The surface this binder covers on thioredoxin-1 from Rosistilla is built from loops and a short stretch of helix. It offers an aromatic ring, some nonpolar side chains, acidic groups and backbone atoms available for hydrogen bonding. The binder is a 112-residue nanobody, numbered sequentially along its chain rather than by an antibody scheme. Every structure and binding outcome here is computed, and none is measured.

Target sequence: MKLRDLQTLTDSKDQFVLLEFYADWSPCRSLTPCELTAVAAAHQTPLVVEHIDVTQSPGASEAFMIDTVPSVLLYRGGTLFQRWDGPCNPLIIVQDFEQVITEWAVCEACHE

Starting nanobody: EVQLVESGGGLVQAGGSLRLSCVASGITIDGHMLAWYRQPPGNERDWVATIIGDGTYYADSVKGRFTVSRDNAKNTLYLQMNSLEPEDTATYYCWDFHGRIWGQGTLVTVSS

Folding the sequences together gives this model.
Amino acid sequence: MKLRDLQTLTDSKDQFVLLEFYADWSPCRSLTPCELTAVAAAHQTPLVVEHIDVTQSPGASEAFMIDTVPSVLLYRGGTLFQRWDGPCNPLIIVQDFEQVITEWAVCEACHE
Amino acid sequence: EVQLVESGGGLVQAGGSLRLSCVASGITIDGHMLAWYRQPPGNERDWVATIIGDGTYYADSVKGRFTVSRDNAKNTLYLQMNSLEPEDTATYYCWDFHGRIWGQGTLVTVSS
Repeated sequence: MKLRDLQTLTDSKDQFVLLEFYADWSPCRSLTPCELTAVAAAHQTPLVVEHIDVTQSPGASEAFMIDTVPSVLLYRGGTLFQRWDGPCNPLIIVQDFEQVITEWAVCEACHE
Repeated sequence: EVQLVESGGGLVQAGGSLRLSCVASGITIDGHMLAWYRQPPGNERDWVATIIGDGTYYADSVKGRFTVSRDNAKNTLYLQMNSLEPEDTATYYCWDFHGRIWGQGTLVTVSS
């Protein structure tokens, strides 16, 4: 996916977007998207997950300020809600994601 | 001013060796994720090697022939290139993921 398409995707107000920046040599490359998808479905909240190889996309790494792998960024409507840089317990990412979407759902100002 | 300056490129016969240097100024590279890329004539910029901490990682096309290293005291990134092939002909660039900066490049030409 081109950088412009990633930026358009993160600007979307119709869904949450989770970007995982990885490298093939990183042992923590694969966050288990099944748990994130299940949480999103349980809250009836659209979620798109994109995986970006930092070695093949230095422009994307520059634009999203990626200086370590893995890095996971959560966007909606151009707003960065959370990022997790470096090795992180996937269960913490799932818990933090659920908190973000729960708080977003009750926030009327966030839906404008 | 933050700069990365590559040097050590030149014309070499197939089977030969070169050592490239990338000297940083205005930024300290200790602890950074650093990479070498190369751009063959008329082609896109390709990943060559990455160093982060004590870890070194290589594109399949250069494994066993190239070695990336750094000297933090000299604020310098190196690429030792052995058993050079004509396919290694390219302009070589260093990239600092933290500083988000490219060098100007150094040309390597490998003749058959």

At the start, the binder's Thr50 and Tyr57, in CDR2, lie against the target's Trp25. Met33, in CDR1, meets the target's Asp67 and Thr68. The binder's CDR3 spans Ser61, Glu62, Met65 and Asp67 of the target, while its framework covers Thr55 and Pro58. Each step edits the template, meaning the best design so far, and is judged against it.

## Step 1: Position 97

Due to valine in place of Phe97, the predicted interaction is severely undermined. In the template, this CDR3 ring rests on the target's Ser61 and Asp67. With valine, no reliable binding pose emerges. A short, branched side chain probably cannot cover the surface that the ring does.

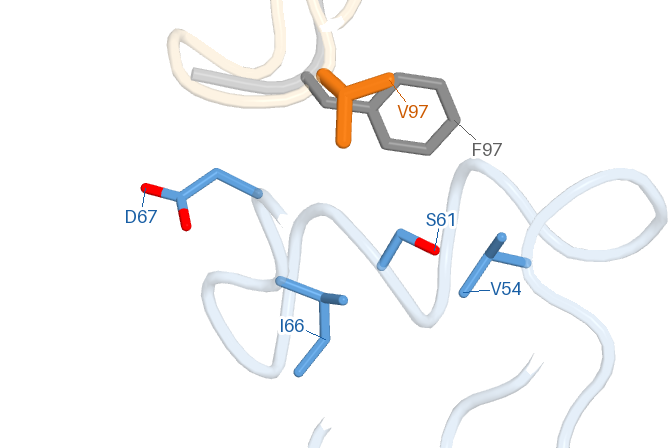
Valine in place of Phe97, laid onto the template's pose, with the old side chain in gray, the new one in orange and the target's Val54, Ser61, Ile66 and Asp67 in blue. These views use one predicted model apiece and draw its polar contacts as dashes; a bond that most other predictions lack is treated as absent in the text.

## Step 2: Positions 57 and 97

Think of histidine in place of Tyr57, together with tyrosine in place of Phe97, as an upgrade to predicted binding. His57 lies against the target's Trp25, just as the tyrosine does. Tyr97 keeps the contacts with the target's Ser61 and Asp67, and also reaches Val54, packing against it and hydrogen bonding to its backbone.

Tyrosine is phenylalanine with a hydroxyl, so it can add a polar link without giving up the ring. That is a plausible source of the gain, although the two edits are not separated. Both enter the template.

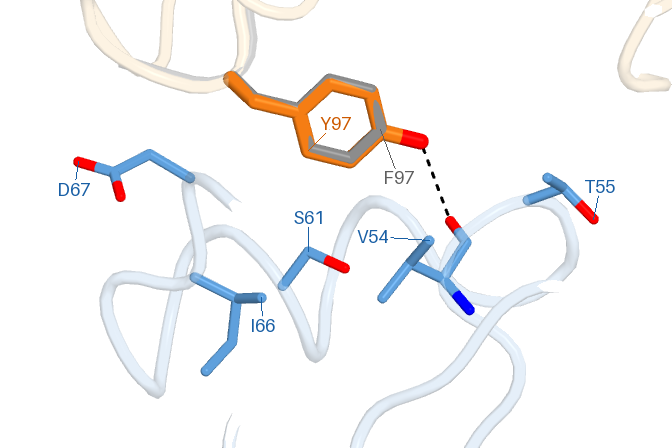
Tyrosine in place of Phe97, with the target's Val54, Thr55, Ser61, Ile66 and Asp67.

## Step 3: Positions 57 and 100

Given phenylalanine in place of His57 and asparagine in place of Arg100, the model would expect greatly diminished binding. The template's His57 meets the target's Trp25, and Arg100, in CDR3, lies along the target's Glu62 and Met65. The variant has no dependable pose. Asparagine lacks arginine's reach and charge, and phenylalanine lacks histidine's polar atoms, so either edit could be responsible.

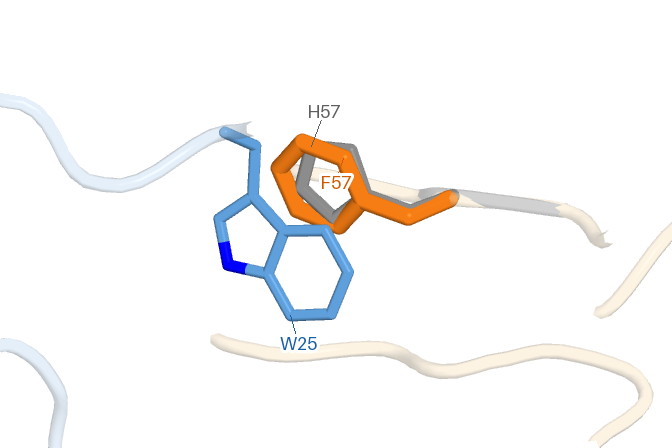
Phenylalanine in place of His57, laid onto the template's pose beside the target's Trp25.

## Step 4: Positions 33 and 57

The binder is changed by valine in place of Met33 and methionine in place of His57. What follows for predicted binding is severe impairment, with no trustworthy placement on the target. Valine may be too short to reach the target's Asp67 and Thr68 as Met33 does, while the other edit removes the ring facing Trp25. We cannot divide the loss between them.

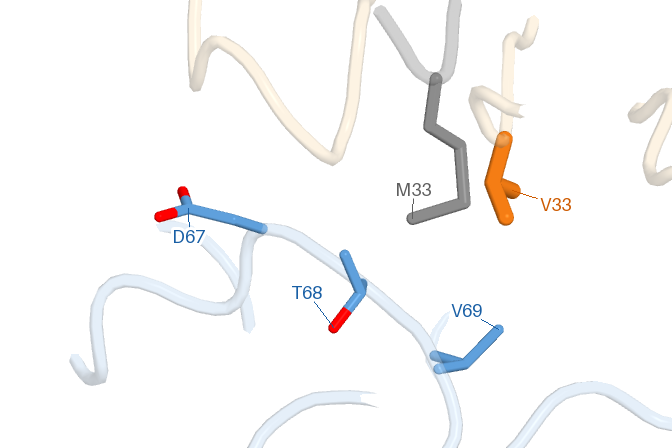
Valine in place of Met33, with the target's Asp67, Thr68 and Val69.

## Step 5: Position 97

Histidine in place of Tyr97 is a large loss for predicted binding. The histidine only grazes the target's Val54, Ser61, Ile66 and Asp67, and the hydrogen bond to the Val54 backbone disappears. The binder's Tyr37 also stops packing against the target's Thr55. Aromatic character alone seems insufficient here, perhaps because a smaller, more polar ring fills the site poorly.

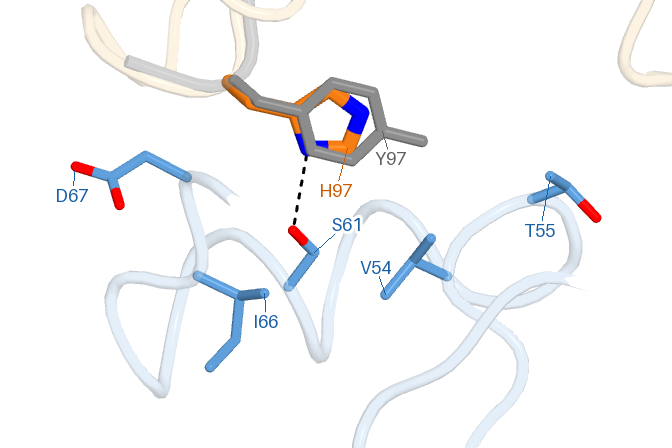
Histidine in place of Tyr97, with the target's Val54, Thr55, Ser61, Ile66 and Asp67.

## Step 6: Positions 97 and 100

Due to arginine in place of Tyr97 and histidine in place of Arg100, the modelled interaction is badly undermined. No convincing pose remains. The first edit removes the ring that meets the target's Val54, Ser61 and Asp67, and the second puts a shorter, mostly neutral side chain opposite Glu62 and Met65. Retaining an arginine somewhere in CDR3 is evidently not enough.

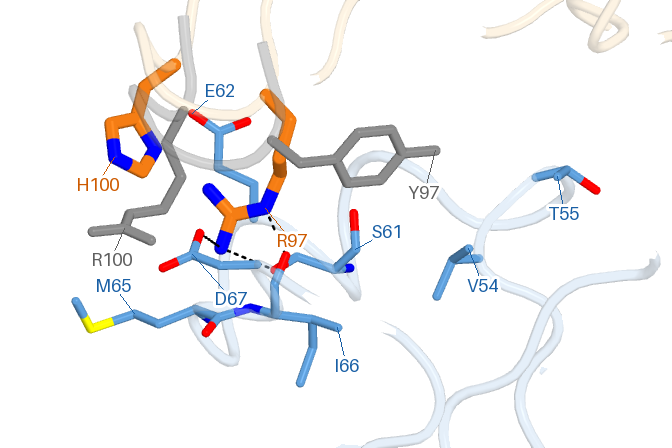
Arginine in place of Tyr97 and histidine in place of Arg100, with target residues including Val54, Ser61, Glu62, Met65 and Asp67.

## Step 7: Positions 33 and 57

Think of threonine in place of Met33, with valine in place of His57, as a major downgrade to predicted binding. The variant cannot be placed with confidence. Both new side chains are short and branch near the backbone, which may leave gaps at the target's Asp67 and Thr68 on one side and Trp25 on the other. As in step 4, the two effects are entangled.

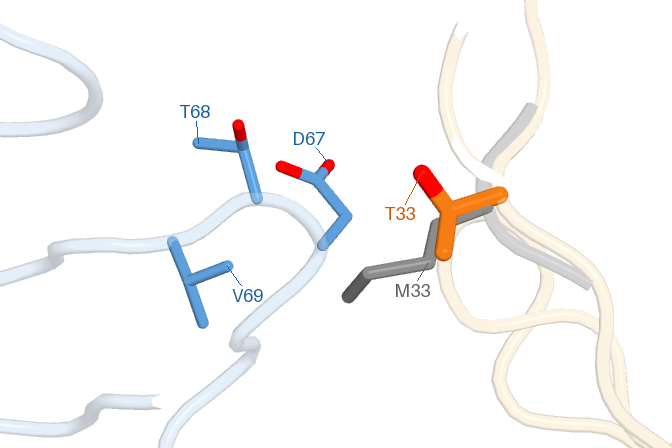
Threonine in place of Met33, laid onto the template's pose near the target's Asp67, Thr68 and Val69.

## Step 8: Positions 98 and 100

Given asparagine in place of both His98 and Arg100, the model would expect sharply diminished binding. In the template, these CDR3 residues face the acidic part of the target, His98 at Asp67 and Arg100 at Glu62 and Met65. The variant finds no settled pose. Small neutral amides may offer too little contact and charge for this region.

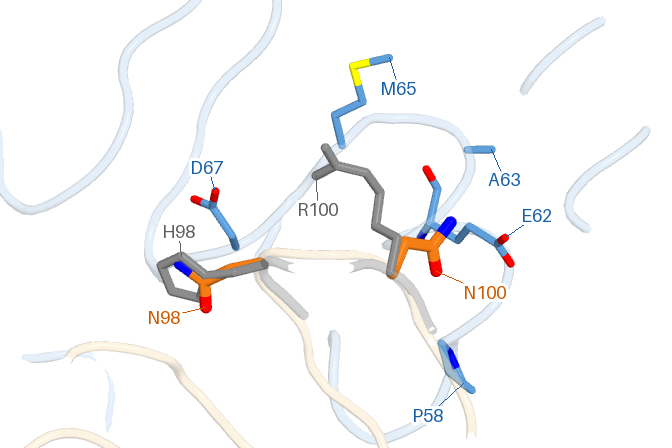
Asparagines in place of His98 and Arg100, laid onto the template's pose, with target residues including Glu62, Met65 and Asp67.

## Step 9: Positions 52 and 97

The binder is changed by valine in place of Ile52 and leucine in place of Tyr97. What follows in the prediction is heavy impairment, without a reliable pose. Ile52, in CDR2, only brushes the target's Trp25 and Thr68, whereas Tyr97 both packs and hydrogen bonds. The leucine is therefore the likelier cause, though this pair cannot establish it.

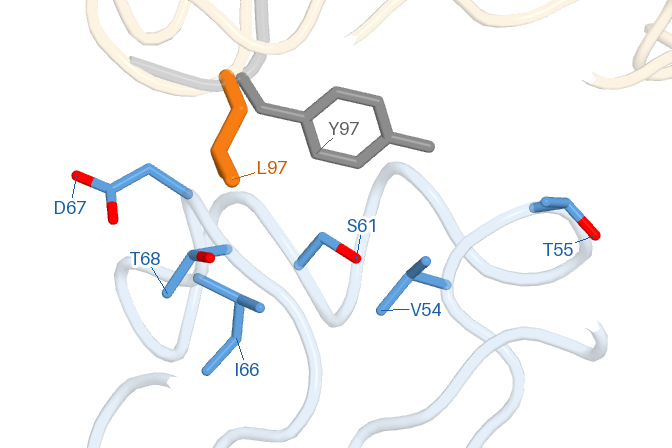
Leucine in place of Tyr97, laid onto the template's pose, with target residues including Val54, Ser61 and Asp67.

## Step 10: Positions 97 and 100

Arginine in place of Tyr97, combined with threonine in place of Arg100, is a steep loss for predicted binding. The pose is again uncertain. Tyrosine's link to the target's Val54 is given up, and threonine is probably too short to span Glu62 and Met65. This step and step 6 share Arg97, so they say little about position 100 itself.

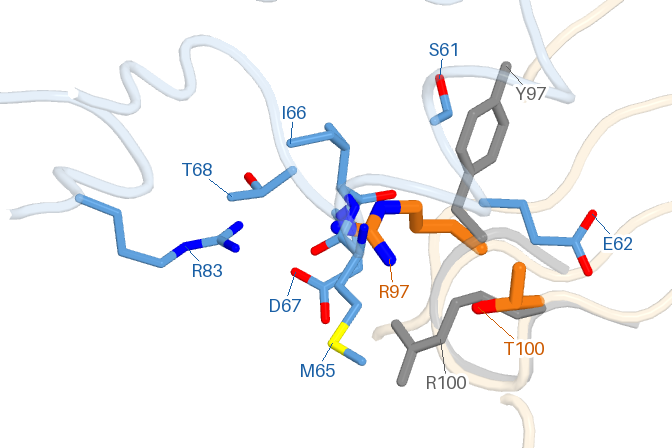
Arginine in place of Tyr97 and threonine in place of Arg100, laid onto the template's pose, with target residues including Ser61, Glu62, Met65 and Asp67.

## Step 11: Position 97

Due to lysine in place of Tyr97, the computed interaction is greatly undermined, and no credible pose is found. A positive charge might seem suited to the target's nearby Asp67. However, a thin, flexible chain probably cannot reproduce the broad face that tyrosine presents to Val54, Ser61 and Asp67.

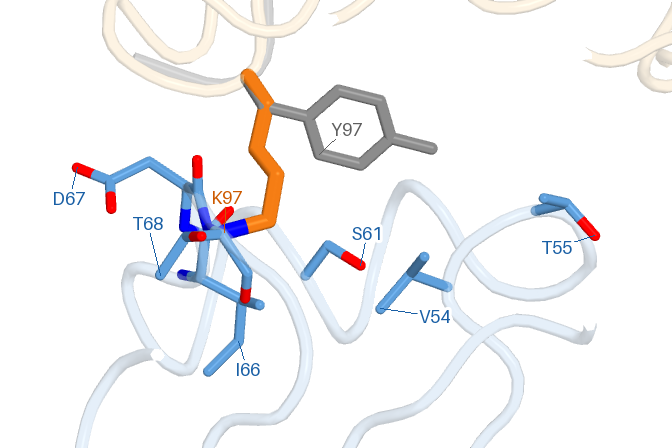
Lysine in place of Tyr97, laid onto the template's pose, with target residues including Val54, Ser61 and Asp67.

## Step 12: Position 97

Think of arginine in place of Tyr97, now alone, as a severe downgrade to predicted binding. Despite its flat tip and hydrogen bond donors, arginine yields no dependable pose where tyrosine engages the target's Val54, Ser61 and Asp67. This edit is enough to account for steps 6 and 10, whatever their edits at position 100 contribute.

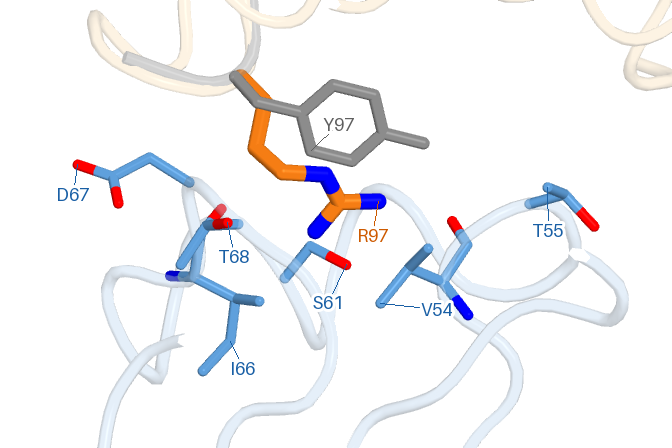
Arginine in place of Tyr97, laid onto the template's pose, with target residues including Val54, Ser61 and Asp67.

## Step 13: Positions 50 and 100

Given isoleucine in place of Thr50 and leucine in place of Arg100, the model would expect much diminished binding. Both edits trade a polar side chain for a hydrocarbon, and the pose becomes unreliable. Isoleucine may crowd the target's Trp25, where Thr50 rests. Leucine could suit the target's Met65 but offers no charge to Glu62. Either could be the cause.

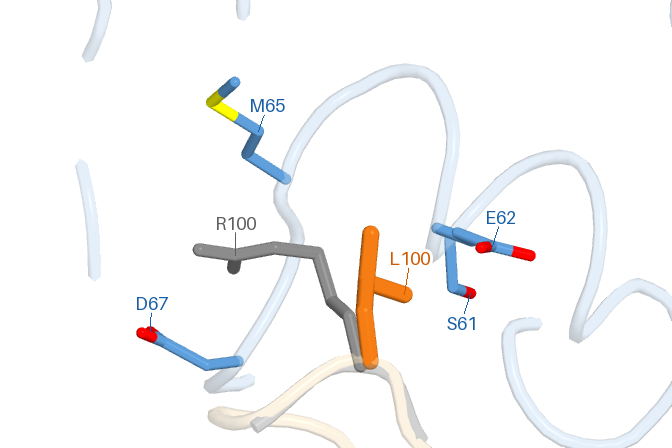
Leucine in place of Arg100, laid onto the template's pose near the target's Ser61, Glu62, Met65 and Asp67.

## Step 14: Position 97

The binder is changed by leucine in place of Tyr97 alone. What follows for modelled binding is drastic impairment, with no secure pose, which suffices to explain step 9. Leucine cannot make tyrosine's side-chain hydrogen bonds, but neither can the starting phenylalanine, which does sit against the target's Ser61 and Asp67. The missing flat ring is thus the better explanation.

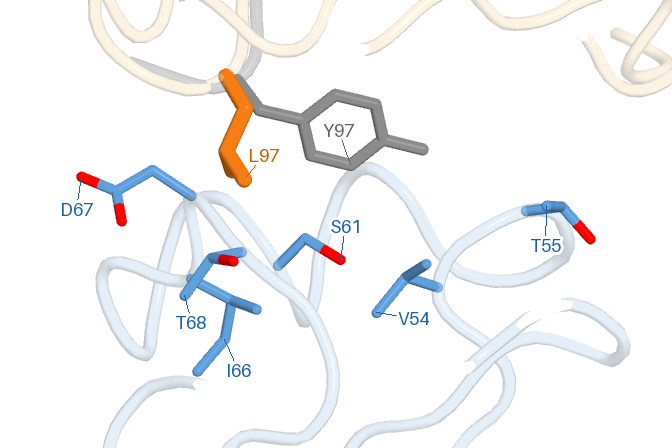
Leucine in place of Tyr97, laid onto the template's pose, with target residues including Val54, Ser61 and Asp67.

## Step 15: Position 98

Arginine in place of His98 is a gain for predicted binding. Histidine simply packs against the target's Asp67; arginine keeps that contact and adds a salt bridge. The binder's Met33 also gains contact with the target's Val69. Arginine's length and steady positive charge probably suit the aspartate, and at this position the charge arrives without displacing Tyr97. Arg98 joins the template.

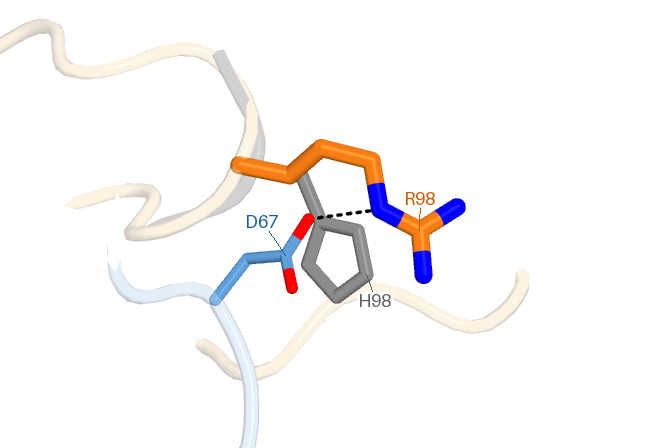
Arginine in place of His98, with the target's Asp67.

## Step 16: Position 50

Due to serine in place of Thr50, the predicted interaction is undermined. Both residues pack against the target's Trp25, so the contacts do not explain the drop. Threonine's extra methyl group may give a snugger fit or steady the local strand. The template keeps Thr50.

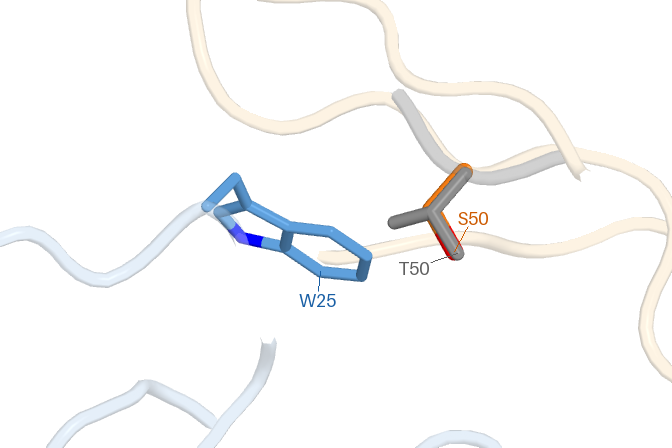
Serine in place of Thr50, with the target's Trp25.

## Step 17: Positions 57 and 97

Think of phenylalanine in place of His57, with leucine in place of Tyr97, as a large downgrade to predicted binding. Even with Arg98 present, no reliable pose appears. Leu97 is damaging alone in step 14, so we learn little about how phenylalanine suits the target's Trp25.

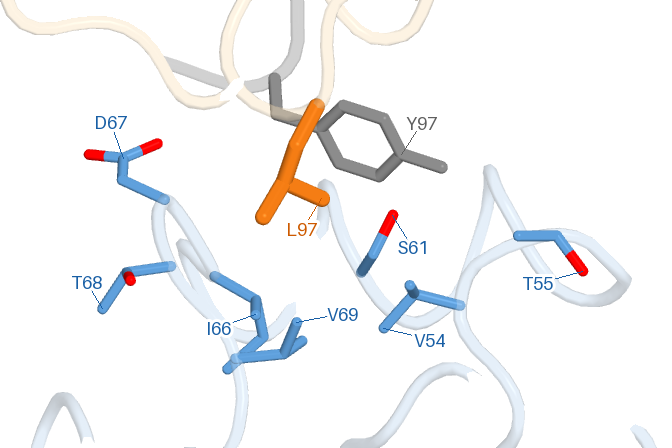
Leucine in place of Tyr97, with target residues including Val54, Ser61, Asp67 and Val69.

## Step 18: Positions 52 and 99

Given serine in place of Ile52 and alanine in place of Gly99, the model would expect improved binding. Ile52 skims the target's Trp25 and Thr68, and serine skims only Trp25. Position 99, in CDR3, makes no steady target contact before or after. The contacts therefore leave the gain unexplained. Serine may remove an exposed greasy group, or alanine may stiffen the loop, but neither is tested alone. Both edits are carried forward.

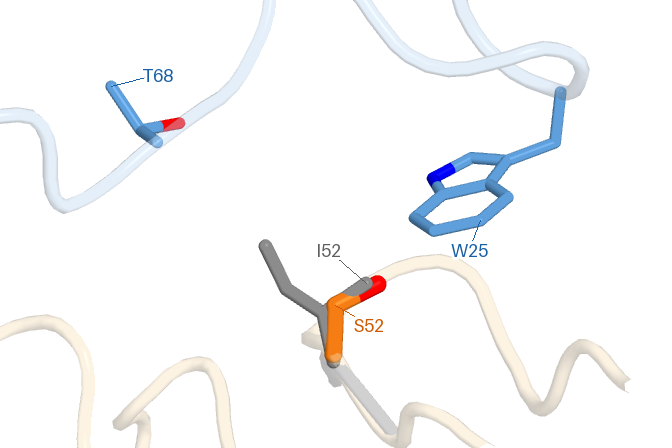
Serine in place of Ile52, with the target's Trp25 and Thr68.

## The resulting design and its target

The design from step 18 is the best overall. It differs from the start by Ser52, His57, Tyr97, Arg98 and Ala99, has a confidently modelled interface, and is predicted to bind far better.

Final nanobody: EVQLVESGGGLVQAGGSLRLSCVASGITIDGHMLAWYRQPPGNERDWVATISGDGTHYADSVKGRFTVSRDNAKNTLYLQMNSLEPEDTATYYCWDYRARIWGQGTLVTVSS

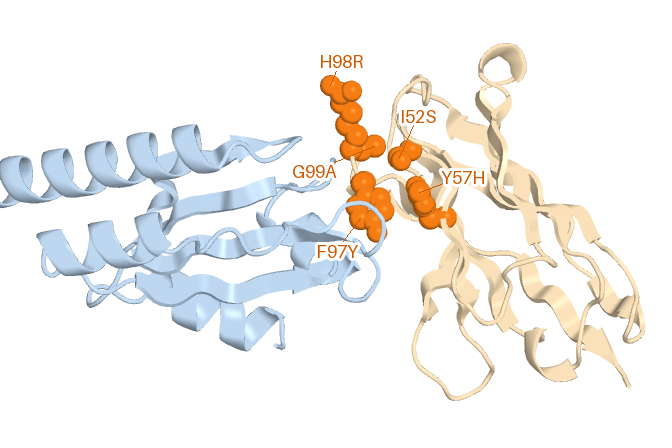
The whole final complex, with the target in pale blue, the binder in pale orange and the side chains that differ from the start as orange spheres.

The predictions favor a large aromatic ring at binder position 97, with tyrosine both covering the target's Val54, Ser61 and Asp67 and hydrogen bonding to the Val54 backbone. They argue against valine, leucine, histidine, lysine and arginine there. Positive charge is favored next door, where Arg98 pairs with the target's Asp67. Against the target's Trp25, they prefer threonine to serine at position 50.

The evidence is less direct for the binder's Met33 against target residues 67 to 69, His57 against Trp25, and Arg100 against Glu62 and Met65. Replacements of these residues all fare badly, but always alongside another edit. The binder's Tyr37, Trp47, Trp95 and Trp102 are never varied, yet supply aromatic contact across the target's Trp25, Thr55, Pro58 and Glu62, with Tyr37 also hydrogen bonding to the backbone of Val54 and Thr55.

Overall, the predictions favor keeping this aromatic surface, retaining long side chains at positions 33 and 100, and facing the target's acidic residues with arginine, provided the charge never comes at the cost of the ring at position 97.